# Shaping a nanobody against the helices of Msr8512

An asparagine sits amid a helical surface of Msr8512, a protein from Mesorhizobium, with charged residues to one side of it and hydrophobic ones to the other. This is the site facing our binder, a 124-residue nanobody. The structures and binding effects we will discuss are all computed rather than measured, and they may be mistaken.

Target sequence: MTDSMLPILRQLHDADGDRARADILLRMPDAVVMTFHPVIDAACHRAGFEAGANFLAVRVSLSLAVRDGKGQPPAELAIVAEQFRIGMAEFSAGAS

Starting nanobody: QVQLQESGGGLVQAGGSLRLSCTVSGRTGSSYIMGWFRQAAGKGREFVAAMRSLLNYTYHTDSVKGRFTISKDSAKNTMYLQMNSLKPEDTAVYYCAHVEGYYFSRRPEKYDNWGQGTQVTVSS

Co-folded model of the target and the binder:
Amino acid sequence: MTDSMLPILRQLHDADGDRARADILLRMPDAVVMTFHPVIDAACHRAGFEAGANFLAVRVSLSLAVRDGKGQPPAELAIVAEQFRIGMAEFSAGAS
Amino acid sequence: QVQLQESGGGLVQAGGSLRLSCTVSGRTGSSYIMGWFRQAAGKGREFVAAMRSLLNYTYHTDSVKGRFTISKDSAKNTMYLQMNSLKPEDTAVYYCAHVEGYYFSRRPEKYDNWGQGTQVTVSS
């Protein structure tokens, strides 16, 4: 069987621990997230990484949200997404 | 403000099936998590399955994977738990639970609203 999985998805599948998974999730391009979010969600679930699954869900929801007349996403969702990104980045860094 | 009502419990022989329903009433936001928990006699509530209101992501505990399926009917504001291949160890009071927002958790203390519970008894 050939491995045709994108390198970053393979990295997520093979990651050793949730800090590594968090770093990989933060680095994923939006196009990859939107194309493969069911696969990414399944990987988080398989690993028991609830924070990763929650980060993914907010990120996908933000991308799908209808923008307003100035092209902005819903403010509440944008705030929640930024809070999740900050928390994931701090978790990934190991409070170093 | 959210009210939940379970139904569909009962007595069934091992290997049988039941479908539990949870009807949601009251105001919800656009994003929330619905879950099923169960409590066997003398034990705490344990996570069974959950789903997000958005994206249709679903989650199951390992012991029910492949046997239980969580789903929803948005037109009826109802969540279902289809339980197949039931075992005596599945005997418990089953509760549906709800929390607003994006935070999925397997921990029962993270859910704000609970139904009254429905008894499922699986005889050998």
């Amino acid at each position: 069987m050939t491995d045709s999985m994108l390198p970053i998805l393979r990295q997520l599948h093979d990651a050793d621990g949730d800090r590594a998974r968090a770093d990989i999730l933060l680095r994923m391009p939006d196009a990859v997230v939107m194309t493969f979010h069911p696969v990414i969600d399944a990987a988080c679930h398989r690993a028991g990484f609830e924070a990763g699954a929650n980060f993914l869900a907010v990120r996908v929801s933000l991308s799908l949200a209808v923008r307003d007349g100035k092209g902005q996403p819903p403010a509440e969702l944008a705030i929640v997404a930024e809070q999740f990104r900050i928390g994931m980045a701090e978790f990934s860094a190991g409070a170093s | 403000q959210v009210q939940l009502q379970e139904s569909g419990g009962g007595l069934v022989q091992a290997g049988g099936s039941l479908r539990l329903s949870c009807t949601v009433s009251g105001r919800t936001g656009s994003s929330y998590i619905m879950g099923w928990f169960r409590q066997a006699a003398g034990k705490g509530r344990e996570f069974v399955a959950a789903m997000r209101s958005l994206l249709n992501y679903t989650y199951h505990t390992d012991s029910v994977k492949g046997r239980f399926t969580i789903s929803k009917d948005s037109a009826k504001n109802t969540m279902y738990l289809q339980m197949n291949s039931l075992k005596p160890e599945d005997t418990a009071v089953y509760y549906c639970a709800h929390v607003e927002g994006y935070y999925f958790s397997r921990r029962p203390e993270k859910y704000d609203n609970w139904g009254q519970g429905t008894q499922v008894t699986v005889s050998s």

We number each chain sequentially, without an antibody numbering scheme. That asparagine is the target's Asn54, and in the starting model it forms hydrogen bonds with the binder's Arg52 and the backbone of Phe104. The binder's CDR2 loop also reaches the target's His37, Asp41, His45, Ala57 and Val60, while CDR3 spans from Glu50 to Val58, Leu77 and Phe84.

Mutations are always in the binder. Each variant is built on, and compared with, the best design so far, which we call the template.

## Tyr59 to Ser and Tyr103 to Thr

We begin with Tyr59 to Ser and Tyr103 to Thr, a pair predicted to be deleterious. In the template, Tyr59 of CDR2 hydrogen bonds to the target's Asp41 and rests against His45, while Tyr103 of CDR3 meets the target's Phe84. The variant cannot be placed reliably on the target. Both replacements keep a hydroxyl but probably lack the reach and surface of a ring, though we cannot apportion the loss.

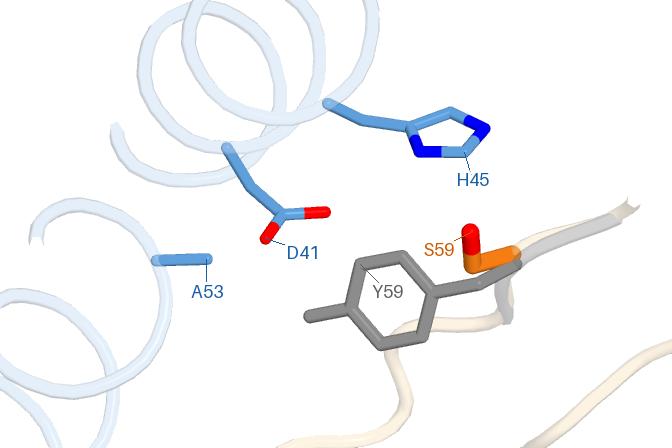
Tyr59 to Ser, overlaid on the template's pose near target Asp41 and His45, with the old side chain gray, the new one orange and target residues blue. The close-ups each come from a single predicted structure, whose polar contacts are dashed; a bond that most other predictions lack is treated as absent in the text.

## Tyr59 to Leu

On its own, Tyr59 to Leu is predicted to be strongly deleterious. No dependable complex emerges. Leucine has neither a flat ring to lay against the target's His45 nor a hydroxyl for Asp41, so hydrophobic bulk alone seems a poor substitute on this polar patch.

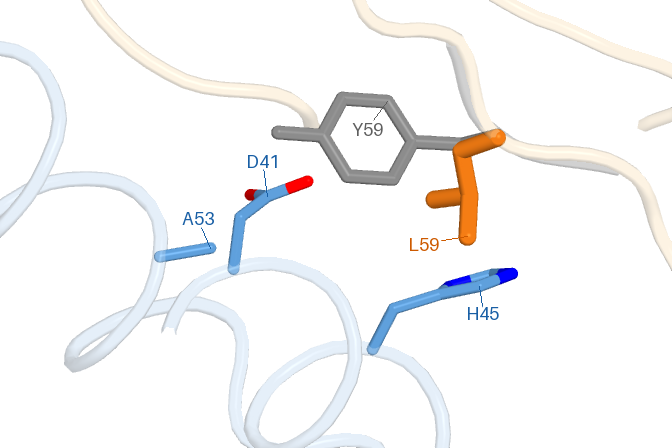
Tyr59 to Leu, overlaid on the template's pose beside target Asp41, His45 and Ala53.

## Leu55 to Trp and Tyr59 to Phe

Leu55 to Trp, combined with Tyr59 to Phe, is predicted to be deleterious. The template's Leu55, in CDR2, sits against the target's Ala57 and Val60, and the variant's position is uncertain. Tryptophan may be too large for that spot, or position 59 may miss its hydroxyl; the pair cannot tell us which.

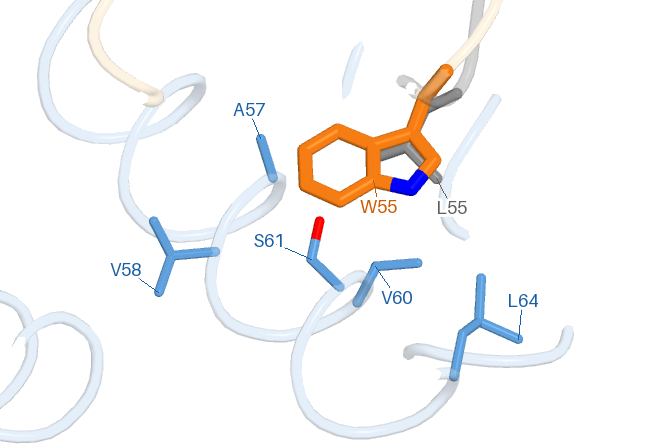
Leu55 to Trp, overlaid on the template's pose near target Ala57, Val60 and Leu64.

## Tyr59 to Asp and Arg106 to Leu

Next come Tyr59 to Asp and Arg106 to Leu, and the predicted effect is strongly deleterious. Arg106, in CDR3, forms a salt bridge with the target's Glu50, which leucine cannot do. Aspartate at 59 would meanwhile bring a negative charge toward the target's Asp41. Either could explain why the model finds no convincing arrangement.

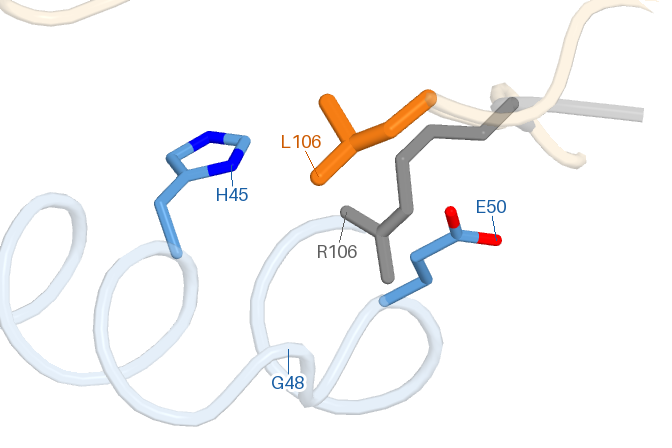
Arg106 to Leu, with target His45, Gly48 and Glu50.

## Tyr102 to Arg

The single mutation Tyr102 to Arg is also predicted to be strongly deleterious. This CDR3 tyrosine lies against the target's Val58 and Leu77, and with arginine there the binding geometry is unresolved. Burying a charge among hydrophobic side chains is costly, which is the likely reason.

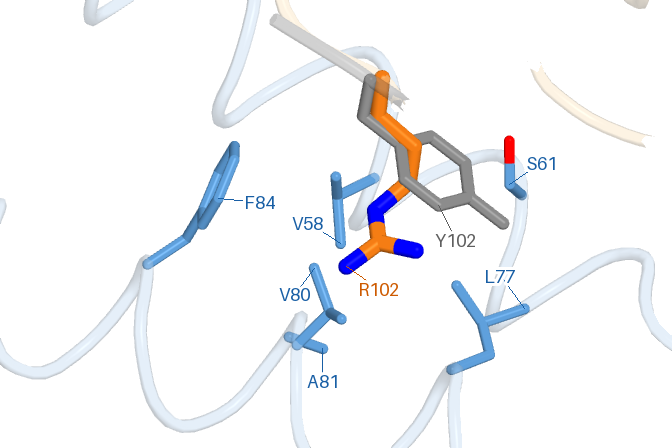
Tyr102 to Arg, overlaid on the template's pose among target Val58, Leu77, Val80 and Phe84.

## Tyr59 to Asp and Ser105 to Trp

Pairing Tyr59 to Asp with Ser105 to Trp is predicted to be highly deleterious. Ser105, in CDR3, only grazes the target's Glu50, and the variant yields no trustworthy complex. A slight contact need not mean room for tryptophan, but the aspartate near the target's Asp41 could account for the result by itself.

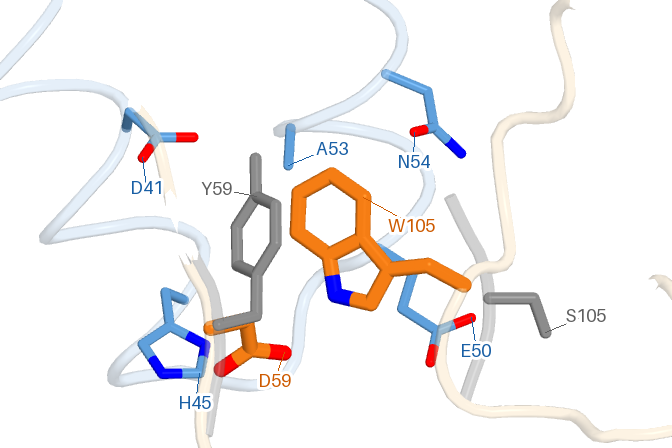
Tyr59 to Asp and Ser105 to Trp, overlaid on the template's pose with target Asp41, His45 and Glu50.

## Arg52 to Trp and Tyr59 to Leu

For Arg52 to Trp with Tyr59 to Leu, the prediction is strongly deleterious. Arg52, in CDR2, hydrogen bonds to the target's Asn54 and the backbone of Ala53, an arrangement a rigid indole would struggle to copy. The variant has no reliable placement, but Leu59 alone already does that, so we learn little about position 52.

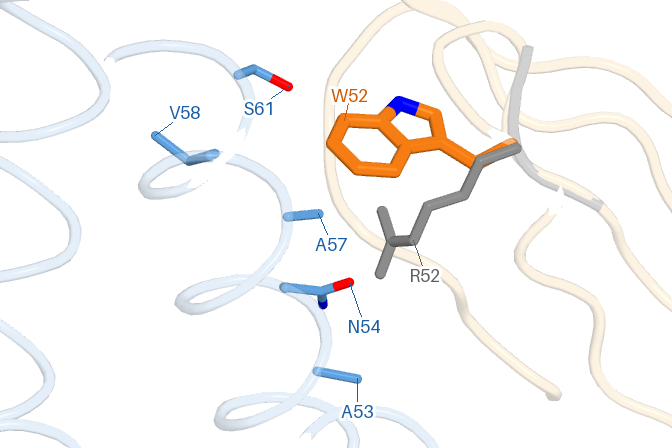
Arg52 to Trp, overlaid on the template's pose near target Ala53, Asn54 and Ala57.

## Leu54 to Tyr and Tyr103 to Ser

Leu54 to Tyr, together with Tyr103 to Ser, is predicted to be beneficial. The binder's Leu54, in CDR2, only brushes the target's Ser61, whereas tyrosine settles against both Ser61 and Leu64. Ser103 gives up the ring's contact with the target's Phe84, retaining just a light touch there and at Asn54. The longer reach at position 54 plausibly supplies the gain, although it is not isolated. Both mutations enter the template.

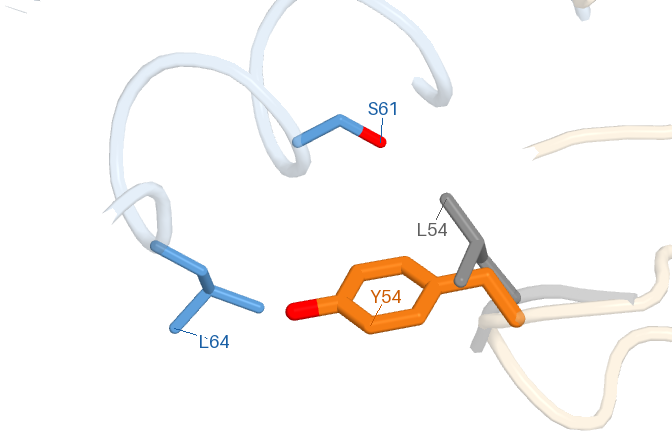
Leu54 to Tyr, with target Ser61 and Leu64.

## Tyr57 to Leu and Phe104 to Tyr

Tyr57 to Leu plus Phe104 to Tyr is predicted to be neutral. Leu57, in CDR2, still contacts the target's Asp41 but loses the hydrogen bond to His37. Tyr104 behaves like phenylalanine, lying against the target's Glu50 and keeping its backbone bond to Asn54. The binder's Arg106 also loses its salt bridge. Those polar contacts appear dispensable here, unless something offsets their loss. The template stays as it is.

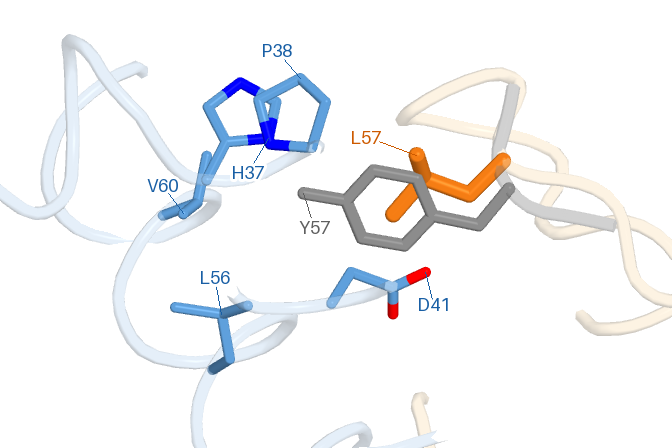
Tyr57 to Leu, with target His37, Asp41 and Leu56.

## Arg52 to Trp and Phe104 to Leu

Now take Arg52 to Trp with Phe104 to Leu, predicted to be strongly deleterious. Both positions hydrogen bond to the target's Asn54 in the template, and the variant cannot be positioned with confidence. Leucine could in principle keep a backbone bond, whereas the bonds from position 52 rely on arginine's side chain. That makes tryptophan the likelier cause, without proving it.

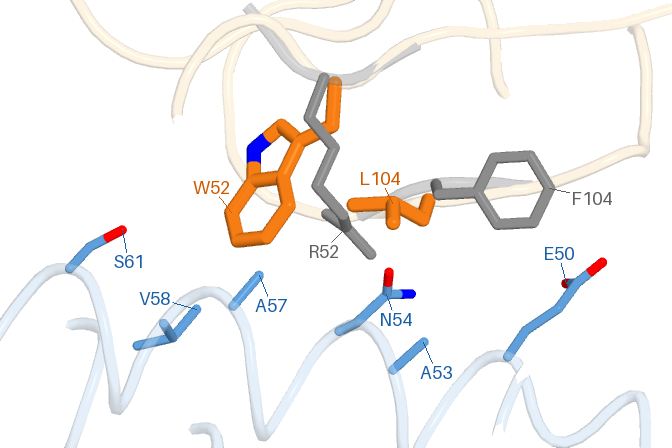
Arg52 to Trp and Phe104 to Leu, overlaid on the template's pose near target Glu50, Ala53 and Asn54.

## Tyr59 to Lys and Phe104 to Ile

A strongly deleterious effect is predicted for Tyr59 to Lys with Phe104 to Ile. Lysine might seem a natural partner for the target's Asp41, yet no settled complex appears. It lacks the ring that meets His45, and isoleucine branches close to the backbone that bonds to the target's Asn54. Either may matter.

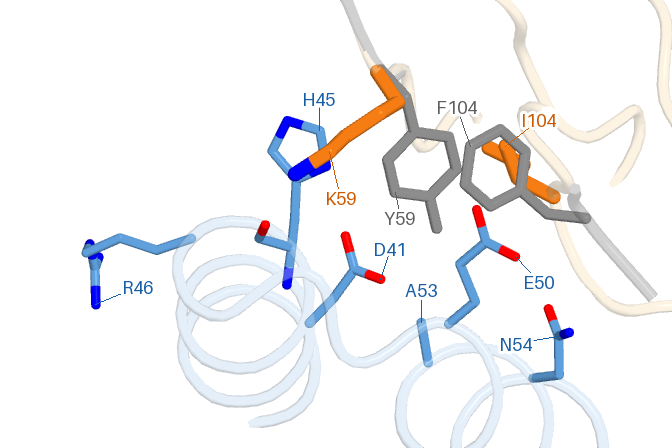
Tyr59 to Lys and Phe104 to Ile, overlaid on the template's pose with target Asp41, His45, Glu50 and Asn54.

## Ser105 to Tyr and Arg106 to Asp

Ser105 to Tyr and Arg106 to Asp are together predicted to be severely deleterious. In this template, Arg106 hydrogen bonds to the target's His45 as well as pairing with Glu50. The variant's placement is unreliable. Reversing the charge probably turns attraction into repulsion, and a ring at 105 may add crowding.

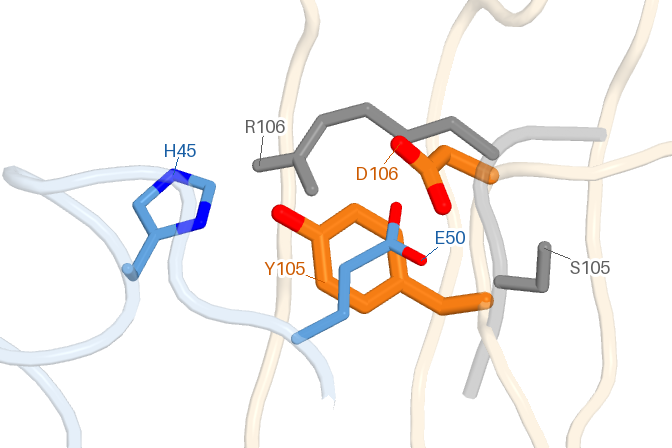
Ser105 to Tyr and Arg106 to Asp, overlaid on the template's pose beside target His45 and Glu50.

## Tyr102 to Trp and Phe104 to Leu

The combination of Tyr102 to Trp and Phe104 to Leu is predicted to be beneficial. Tryptophan keeps tyrosine's contacts with the target's Val58, Leu77 and Val80, and exchanges Ser61 for Phe84. A broader ring would suit this hydrophobic patch, though the two mutations share the credit. Leu104 no longer leans on the target's Glu50 but preserves the backbone bond to Asn54.

Elsewhere, the binder's Ser105 gains a hydrogen bond to Glu50, and Tyr54 reaches the target's Ala57. Arg52 loses its bond to the target's Ala53, and Tyr59 lets go of Asp41, so that tyrosine's value may lie more in its ring than in that hydrogen bond. We carry both mutations forward.

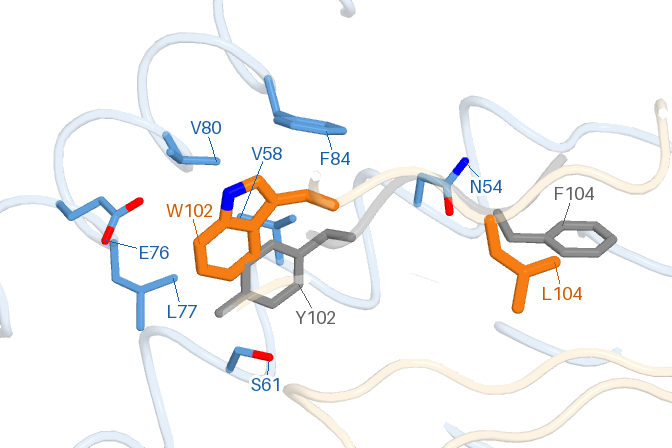
Tyr102 to Trp and Phe104 to Leu, with target Asn54, Val58, Leu77, Val80 and Phe84.

## Leu104 to Gln

Leu104 to Gln, made alone, is predicted to be strongly deleterious. The model no longer settles on a complex. Leucine's only clear contact is its backbone bond to the target's Asn54, which glutamine could also make, so the contacts do not explain this. Perhaps a hydrophobic side chain helps hold the loop in shape.

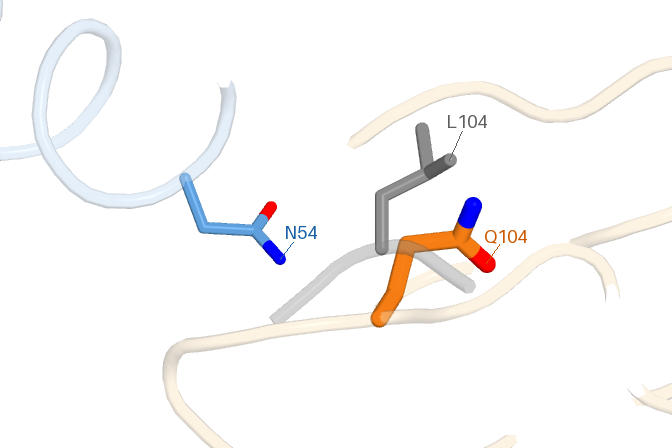
Leu104 to Gln, overlaid on the template's pose beside target Asn54.

## Ser103 to Tyr

Ser103 to Tyr, which restores the starting residue, is predicted to be beneficial. Where serine scarcely reaches the target, tyrosine lies against Glu50, Ala51, Asn54 and Phe84, and hydrogen bonds to Glu50. A ring with a polar tip seems well matched to this border between hydrophobic and charged surface.

The binder's Trp102 leaves Phe84, Tyr54 adds contacts with the target's Val58 and Ser61, and Ser30 in CDR1 gains a hydrogen bond to the target's Glu76. This suggests Ser103 was a passenger in the earlier gain, although its neighbors have since changed. Tyr103 joins the template.

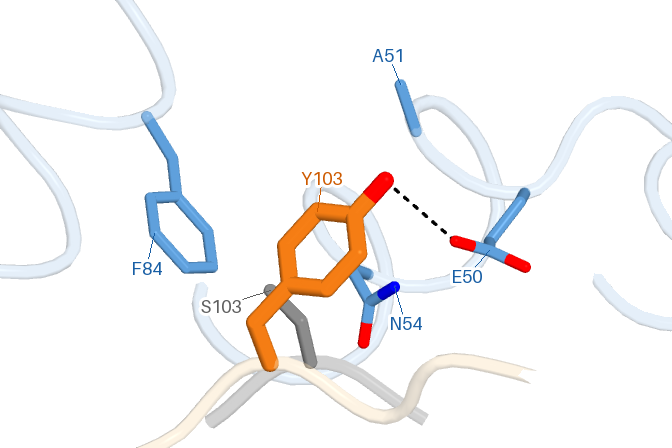
Ser103 to Tyr, with target Glu50, Ala51, Asn54 and Phe84.

## Tyr54 to Phe and Leu55 to Pro

Tyr54 to Phe with Leu55 to Pro is predicted to be strongly deleterious. The binder's Tyr54 covers the target's Ala57, Val58 and Ser61, but phenylalanine holds no persistent contact. Pro55 meets Ser61 instead of Ala57 and Val60. The binder's Tyr57 trades the target's His37 for hydrogen bonds to Asp41 and His45, and Tyr103 loses its bond to Glu50. Such widespread change suggests a shifted interface, perhaps because proline constrains CDR2, though the missing hydroxyl could contribute.

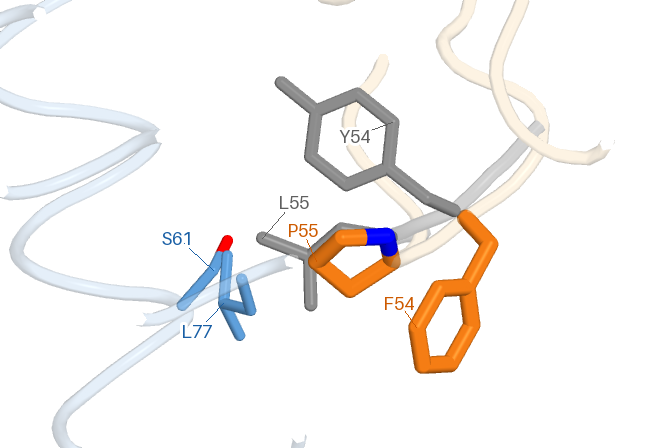
Tyr54 to Phe and Leu55 to Pro, with the template overlaid on the variant's pose near target Ser61 and Leu77.

## Tyr59 to Asp and Trp102 to Phe

With Tyr59 to Asp and Trp102 to Phe, the predicted effect is strongly deleterious. Tyr59 now contacts only the target's His45, while Trp102 spreads over Val58, Glu76, Leu77 and Val80. The variant has no credible placement. Phenylalanine would cover less surface, but every variant with Asp59 fares this way, so we cannot blame the smaller ring.

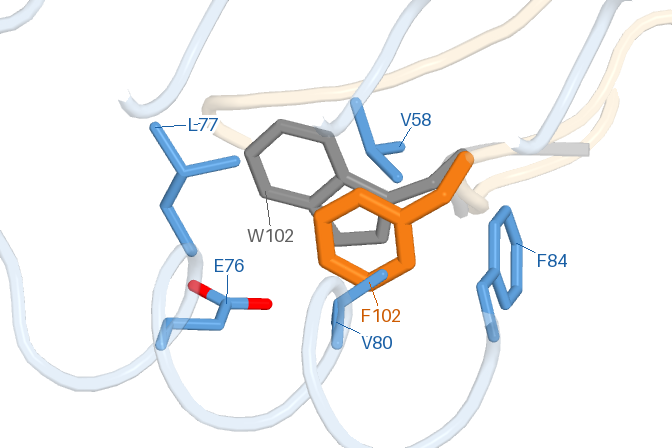
Trp102 to Phe, overlaid on the template's pose among target Val58, Glu76, Leu77 and Val80.

## Ser30 to Gln and Ser105 to Met

Ser30 to Gln alongside Ser105 to Met is predicted to be highly deleterious. These serines hydrogen bond to the target's Glu76 and Glu50 respectively, and the variant's binding mode is undetermined. Glutamine may be too long to reproduce the first bond, and methionine has no hydroxyl for the second. Their effects are not separated.

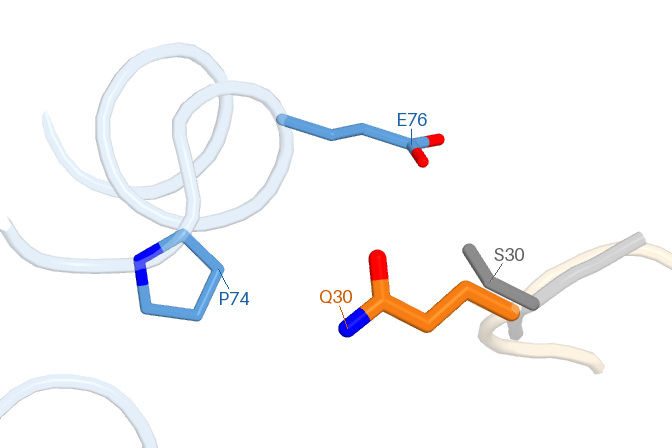
Ser30 to Gln, overlaid on the template's pose near target Pro74 and Glu76.

## The resulting design

The best design overall is the template produced by Ser103 to Tyr.

Final nanobody: QVQLQESGGGLVQAGGSLRLSCTVSGRTGSSYIMGWFRQAAGKGREFVAAMRSYLNYTYHTDSVKGRFTISKDSAKNTMYLQMNSLKPEDTAVYYCAHVEGWYLSRRPEKYDNWGQGTQVTVSS

It differs from the start by Leu54 to Tyr, Tyr102 to Trp and Phe104 to Leu. Its interface is modelled with confidence, and it is predicted to bind far better than the starting nanobody.

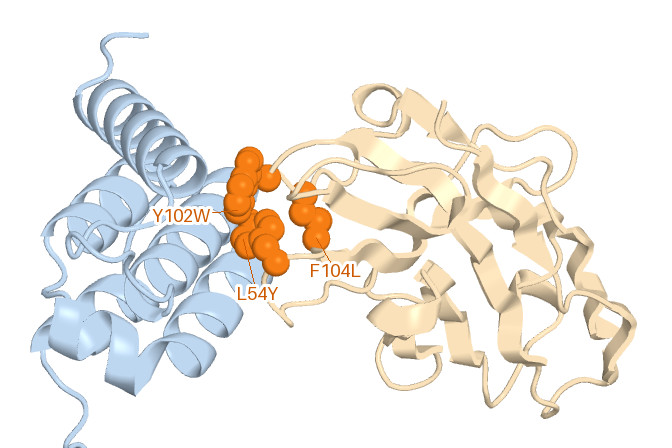
The final complex, with the target pale blue, the binder pale orange and side chains that differ from the start as orange spheres.

## What this target asks of a binder

The predictions favor aromatic coverage of the helices: tryptophan at binder position 102 over the target's Val58, Leu77 and Val80, tyrosine at 103 between Phe84 and Glu50, and tyrosine at 54 along Ala57, Val58 and Ser61. They also favor keeping the binder's Leu55 against Ala57 and Val60, and Tyr59 against His45. Position 57 seems more forgiving.

Around these, the favored design holds the target's Asn54 with Arg52 and the backbone of position 104, where leucine or an aromatic ring is accommodated. It offers the target's glutamates small hydroxyls at 30 and 105 and a positive charge at 106.

The clearest things to avoid, each tested alone, are arginine at 102, glutamine at 104 and leucine at 59. On the weaker evidence of paired mutations, the predictions also disfavor acidic residues at 59 or 106, tryptophan at 52, proline at 55 and bulky side chains at 105.